# A minibinder for an XRE-family helix-turn-helix regulator

The target is a DNA-binding transcriptional regulator from Eubacteriales, possibly a single domain of it: MNFDYKLMGRRIKQRRKELKISQSEFAEKLGISNNHLSAIENGHEKPSFDLFIRICEELKVTSDALTLGAMNTNNPPQQIIDNLKLCSKRDMDIVHRIIEILIQNPEE

The starting binder has 69 residues: SPPPLAPAVVALVESAIRILKHRAILADMRIGDHEKEGSEGALARAEELKGRNRQRERSVAELREMLAN

Computed backbone of the complex, before any changes:
């Protein structure tokens, strides 16, 4: 699986700019060098996990907004249930397999 | 050819792919941390996480096949 740290770095930079924080000011807040932050923002280095969590906190975003980009579409639980009642057998077999896949791949 | 998937099912497949990719990226950062630490235990943990990411990759491929049909 290829991970695109260039897109993630771009999202970090964009969010920092939205908050009106300079790169040097942000590096100071994170306790890292300007060069290290620049390498993260252009995708040449991946952050450590702890640094990444700190970046999310300082930028006031959820982690998936940086790893994958923002996605805010939520279905209410009852609407999901009603839609499942309308699914064919084939559709329901796929839904069952999705649930199995998520169970097989838990969070750390 | 089989009928198209219901839009709600397509959305669920796409959401599952997104979840697995997000978890895989987080695991990749932890792998990097363990490899930099370099102790025998850290390297064993890195190998375990790489195994989990290979499983996530196989699962994403399966989910993508559901969308291709």
């Amino acid at each position: 699986m290829n991970f695109d740290y260039k897109l993630m770095g771009r999202r970090i930079k964009q969010r920092r700019k939205e908050l009106k924080i300079s790169q040097s000011e942000f590096a100071e807040k994170l306790g890292i060098s300007n060069n290290h932050l620049s390498a993260i923002e252009n995708g040449h280095e991946k952050p450590s996990f702890d640094l990444f969590i700190r970046i999310c906190e300082e930028l006031k975003v959820t982690s998936d907004a940086l790893t994958l980009g923002a996605m805010n579409t939520n279905n209410p639980p009852q609407q999901i249930i009603d839609n499942l009642k309308l699914c064919s057998k084939r559709d329901m077999d796929i839904v069952h397999r999705i649930i199995e896949i998520l169970i097989q791949n838990p969070e750390e | 050819s089989p009928p198209p998937l219901a839009p709600a099912v397509v959305a669920l497949v796409e959401s599952a792919i997104r979840i697995l990719k997000h978890r895989a990226i987080l695991a990749d950062m932890r792998i990097g941390d363990h490899e930099k630490e370099g102790s025998e235990g850290a390297l064993a943990r890195a190998e375990e996480l790489k195994g989990r990411n290979r499983q996530r990759e196989r699962s994403v491929a399966e989910l993508r096949e559901m969308l291709a049909n």

The binder's helix 1 runs past target I94 and I98, along S63–M71, and into a largely aromatic patch formed by F3, Y5, M8, F49 and F52. Helix 2 meets the target's C-terminal stretch, from I94 to E108. All structures here are models, and their implications for binding are predictions that no experiment has checked.

Each round mutates the incumbent, the best binder so far, and is compared with it.

## Helix 1 and the target's S63–M71 stretch

Round 1, A16W + H22K, underperforms badly in silico. Binder A16 originally grazes target I98 and L102, while H22 hydrogen-bonds to target S63 and T67. The mutant cannot be placed reliably, so crowding by tryptophan and disruption of those bonds are only possible explanations.

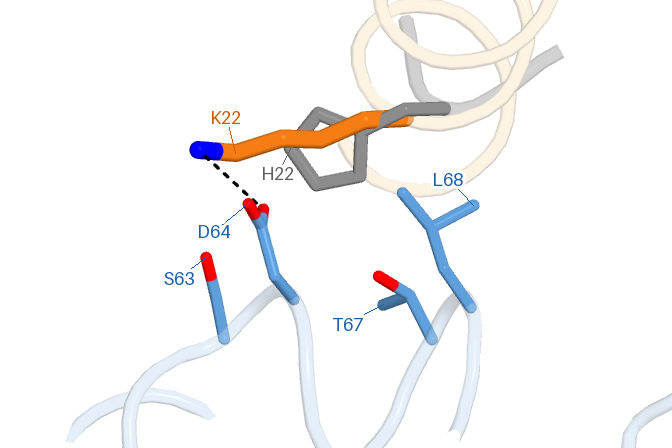
H22K beside target S63, D64, T67 and L68, with the old side chain gray, the new one orange and target residues blue. The close-ups each come from a single predicted structure, whose polar contacts are dashed; a bond that most other predictions lack is treated as absent in the text.

Round 2, S15G, leaves computed binding essentially unchanged. Neither serine nor glycine keeps a lasting contact with the target from this helix 1 position. The incumbent stays.

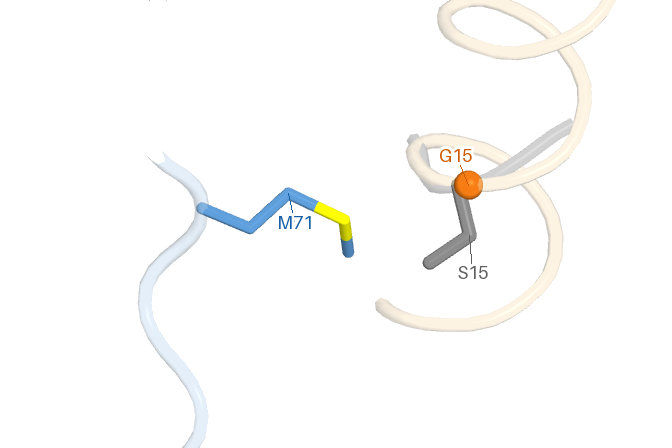
S15G, shown with target M71.

With L12R + H22N in round 3, computed binding goes up sharply, and the pair enters the incumbent. Position 12 makes only glancing contacts before and after. N22 keeps histidine's hydrogen bonds to target S63 and T67 while covering less surface. Nearby, binder R18 adds a backbone hydrogen bond to target D64, and binder K21 reaches target L68. The smaller amide may let this stretch settle closer, though the round does not separate the mutations.

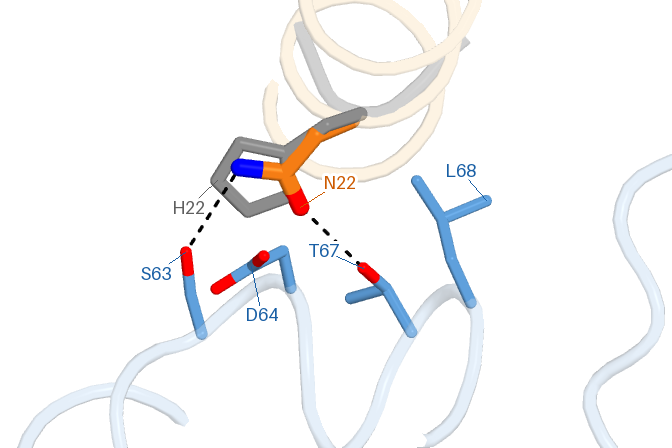
H22N with target S63, D64, T67 and L68.

Round 4 brings R18M + M29W, which the calculation strongly disfavors. Binder R18 had a salt bridge to target D64 and hydrogen bonds to the D64 and G69 backbone, which methionine's side chain cannot supply. Binder M29 sat among target Y5, M8, P47, F49 and F52, where tryptophan may be too bulky. No dependable pose emerges to test either idea.

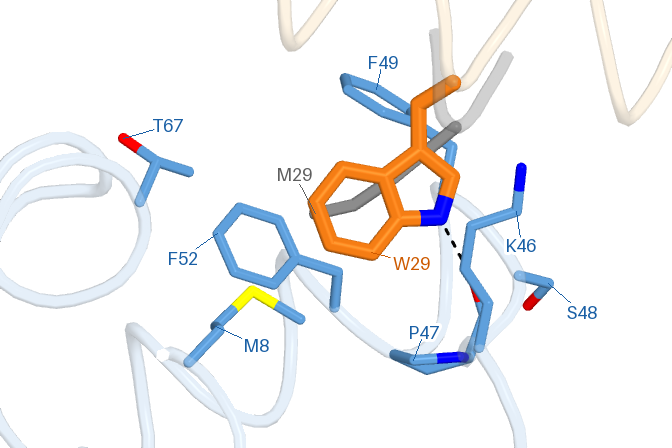
M29W with target M8, K46, P47, S48, F49, F52 and T67.

## Helix 1 toward the target's tail and aromatic patch

In round 5, L20V + R30N, computed binding goes down steeply. Binder position 20 still touches target N105, and position 30 keeps target F49 but loses E108. Removing a positive charge near the acidic tail may hurt, as may valine's weaker helix propensity, but these small contact changes do not explain so large a drop.

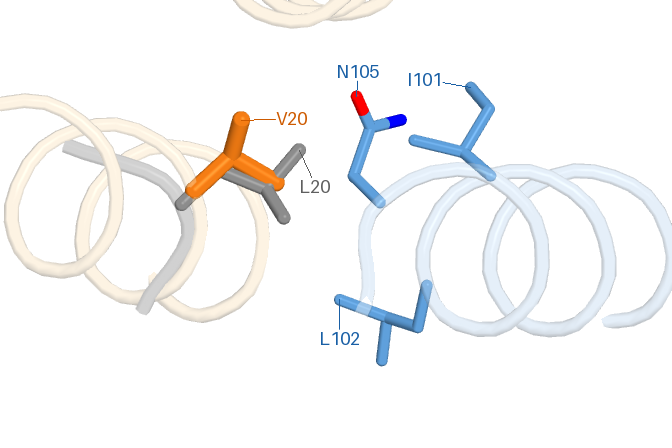
L20V near target I101, L102 and N105.

R18V + A27L, round 6, also underperforms by a wide margin in silico. V18 merely brushes target L68, giving up arginine's salt bridge and hydrogen bonds. L27 reaches target E108 more fully than alanine did, but offers its charge no partner. The lost arginine network is the likelier cause.

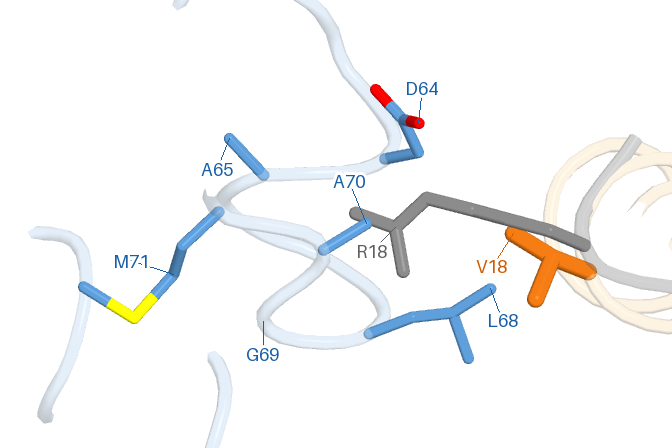
R18V with target D64, A65, L68, G69, A70 and M71.

The calculation strongly disfavors round 7, N22Y + D28E, and gives no trustworthy pose. Binder N22 had bonded to target S63 and T67, while D28 had a hydrogen bond to target Y5 and a salt bridge to K46. Both replacements are longer and may overshoot these partners.

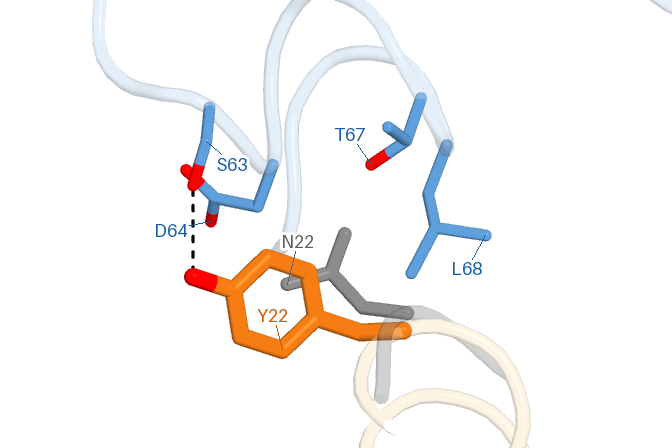
N22Y beside target S63, D64, T67 and L68.

For N22S + L49K in round 8, computed binding falls a long way, and the binder's placement is again uncertain. Serine may be too short to span target S63 and T67 as asparagine does. Binder L49, on helix 2, had rested against target E108, and the lysine's behavior there is unknown.

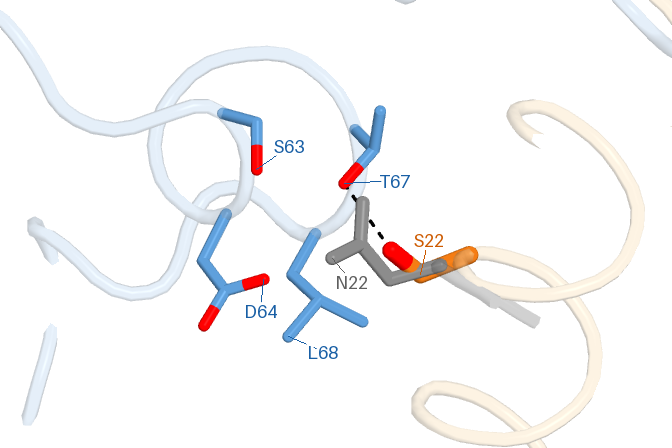
N22S beside target S63, D64, T67 and L68.

## The binder's N-terminal end

Round 9, V13A + E14R, outperforms the incumbent in silico and replaces it. Alanine loosens position 13's contact with target I98, and R14 just reaches target N75, where glutamate had no steady partner. Binder A16 now rests against target L102, while binder P2 leaves target R90. A smaller residue 13 might let the helix lie closer, but the contacts offer no clear explanation.

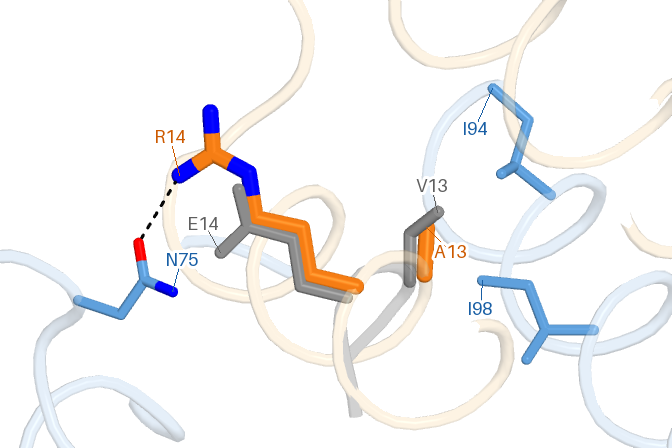
V13A and E14R with target N75, I94 and I98.

A6S + R12L is heavily disfavored by the calculation in round 10. In the N-terminal loop, S6 trades alanine's contact with target K85 for a hydrogen bond to D91. R12, which in the incumbent now forms a salt bridge with target D82, becomes a leucine against V95 and I98. That nonpolar contact may be poor compensation for the charge pair.

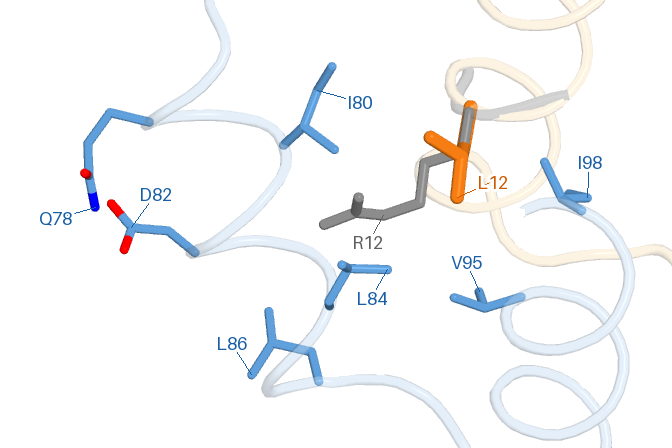
R12L with target Q78, I80, D82, L84, L86, V95 and I98.

## The central interface and helix 2

Round 11 tests M29T alone, and computed binding goes down sharply. Methionine's contacts with target Y5, M8, P47, F49 and F52 all disappear. The pose shifts, and binder R18 loses some of its hold on target D64. Short, polar threonine apparently cannot fill the patch, suggesting that M29 helps position the whole binder.

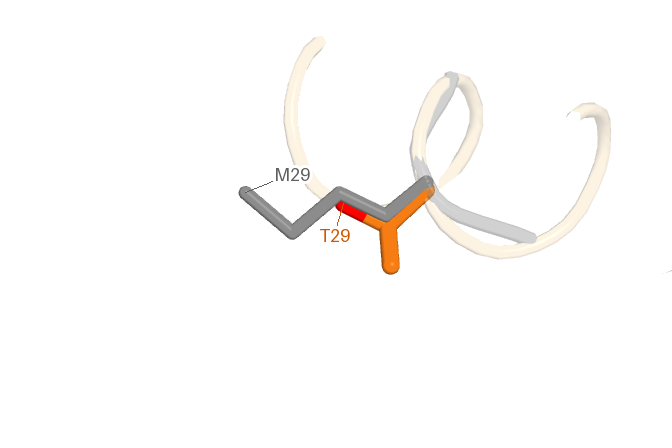
M29T, with the old binder laid onto the new pose and no target residue near enough to draw.

R18W + R23A underperforms in silico in round 12. W18 still lies against target D64, L68 and M71 and hydrogen-bonds to D64, but the salt bridge is gone. A23 gives up arginine's bond to the target N105 backbone and its contacts with P106 and E107. Tryptophan's retained contacts may explain why this loss is milder than those with methionine or valine at 18, although the accompanying mutations differ.

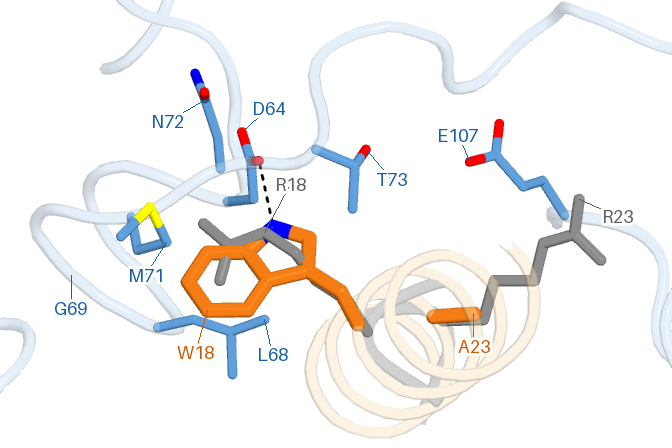
R18W and R23A with target D64, L68, G69, M71, N72, T73 and E107.

In round 13, D28E + R56E, computed binding drops far below the incumbent's. E28 keeps the charge but loses aspartate's contacts with target F3, Y5 and K46, suggesting that length matters here. On helix 2, E56 hydrogen-bonds to target N105 but forfeits arginine's salt bridge to E108 and its bond to the P106 backbone. It also puts a negative charge near an acidic tail. Either mutation could account for the drop.

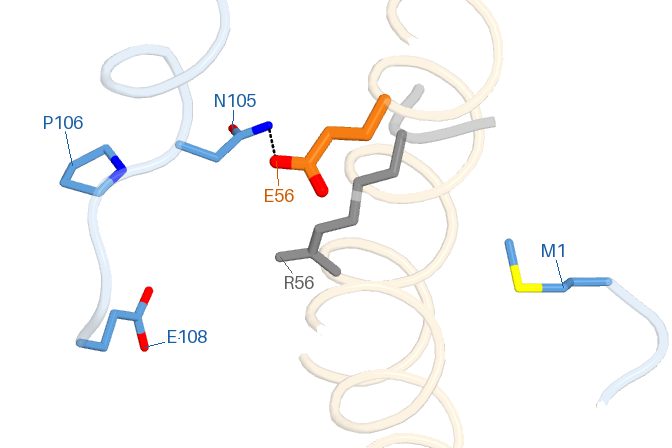
R56E with target M1, N105, P106 and E108.

Round 14, the reversion N22H, is disfavored by the calculation. Histidine keeps the bonds to target S63 and T67 and touches more of this surface, yet binder R18 loses its backbone bond to target D64, and binder K21 leaves target L68. This reverses the neighboring gains of round 3, supporting the idea that asparagine helps by letting its neighbors fit.

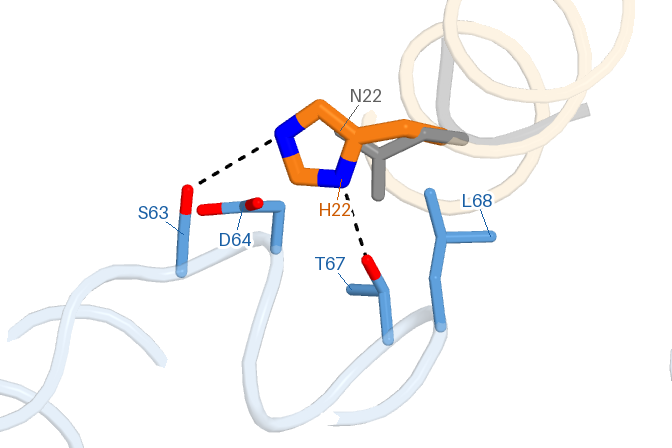
N22H with target S63, D64, T67 and L68.

## The N-terminal loop, the core and the C-terminal helix

With A6S alone in round 15, computed binding goes up, and the serine joins the incumbent. Its hydroxyl probably helps through the hydrogen bond to target D91, which replaces alanine's contact with K85. Round 10 started from the same incumbent, so its large loss now points to R12L.

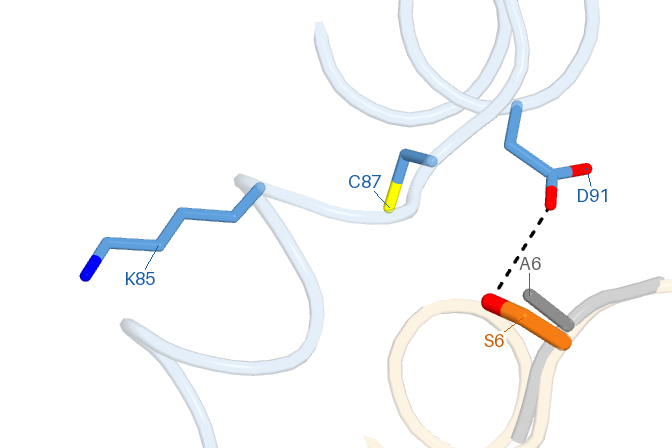
A6S with target K85, C87 and D91.

M29F, round 16, underperforms in silico. Phenylalanine keeps methionine's partners and adds target K46, but binder I25 and D28 no longer nestle against target Y5. A rigid ring may disturb neighbors that flexible methionine accommodates.

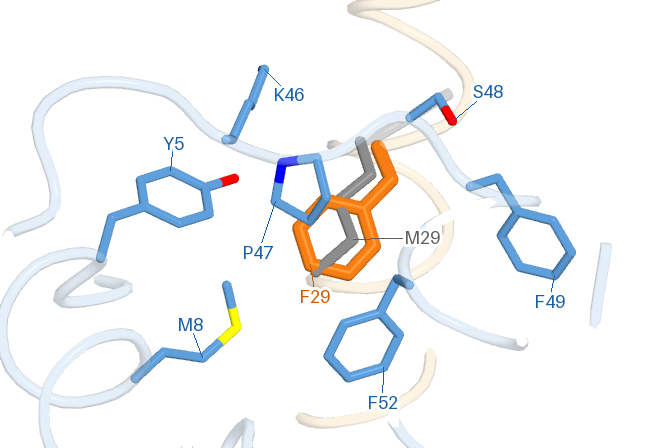
M29F among target Y5, M8, K46, P47, S48, F49 and F52.

The calculation strongly disfavors N22Y + A27V in round 17. Y22 keeps asparagine's hydrogen bond to target S63 and reaches L68, but loses the bond to T67. V27 presses on target E108, which alanine only skimmed. Binder R18 loses its backbone bond to target D64, as with histidine at 22, and binder S6 lets go of target D91. Bulk at 22 is a plausible cause, though valine may contribute.

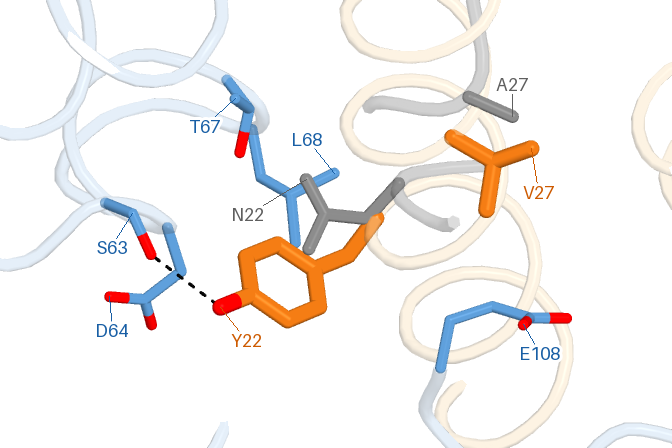
N22Y and A27V with target S63, D64, T67, L68 and E108.

In round 18, S59D, computed binding goes down. Serine's hydrogen bond from helix 2 to target N105 gives way to an aspartate against nonpolar target I101, probably a poor setting for a charge. Binder S6 also loses its bond to target D91.

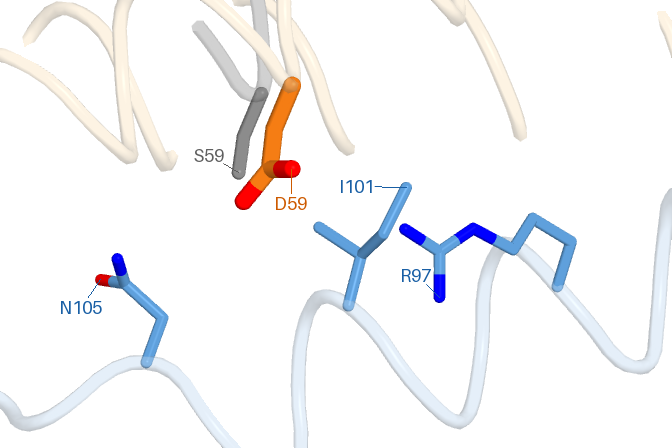
S59D with target R97, I101 and N105.

## What the target wants

The best design is the round 15 incumbent, carrying A6S + L12R + V13A + E14R + H22N. It far outperforms the start in silico, with a confidently modeled interface: SPPPLSPAVVARARSAIRILKNRAILADMRIGDHEKEGSEGALARAEELKGRNRQRERSVAELREMLAN

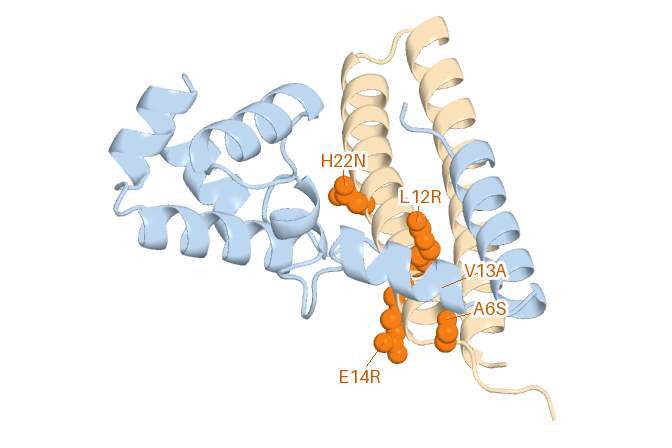
The final complex, with the target pale blue, the binder pale orange and side chains that differ from the start as orange spheres.

The predictions favor a long, flexible, nonpolar side chain at binder position 29, in the target's Y5, M8, F49 and F52 patch. Methionine does better than phenylalanine and much better than threonine. Beside it, binder I25 and L26 add nonpolar contact, and the short D28 engages target Y5 and K46.

Along target S63–G69, they favor compact N22, bonding to S63 and T67, with R18 paired to D64. At the binder's N-terminal end, they favor a hydroxyl at 6 for target D91 and arginine over leucine at 12, although R12's salt bridge to target D82 does not appear in every model. A13 and R14 are supported only as a pair.

Toward the target's acidic tail, the preferred designs keep binder R23, R30 and R56, each tested only alongside another mutation, and a neutral serine at 59 for target N105. The predictions argue against rings at 22 or 29, loss of the charge at 18, a longer acid at 28, and new negative charge at 56 or 59. Extra contact alone is a poor guide: N22H and M29F each touch more of the target while their neighbors lose contacts, and both lower computed binding.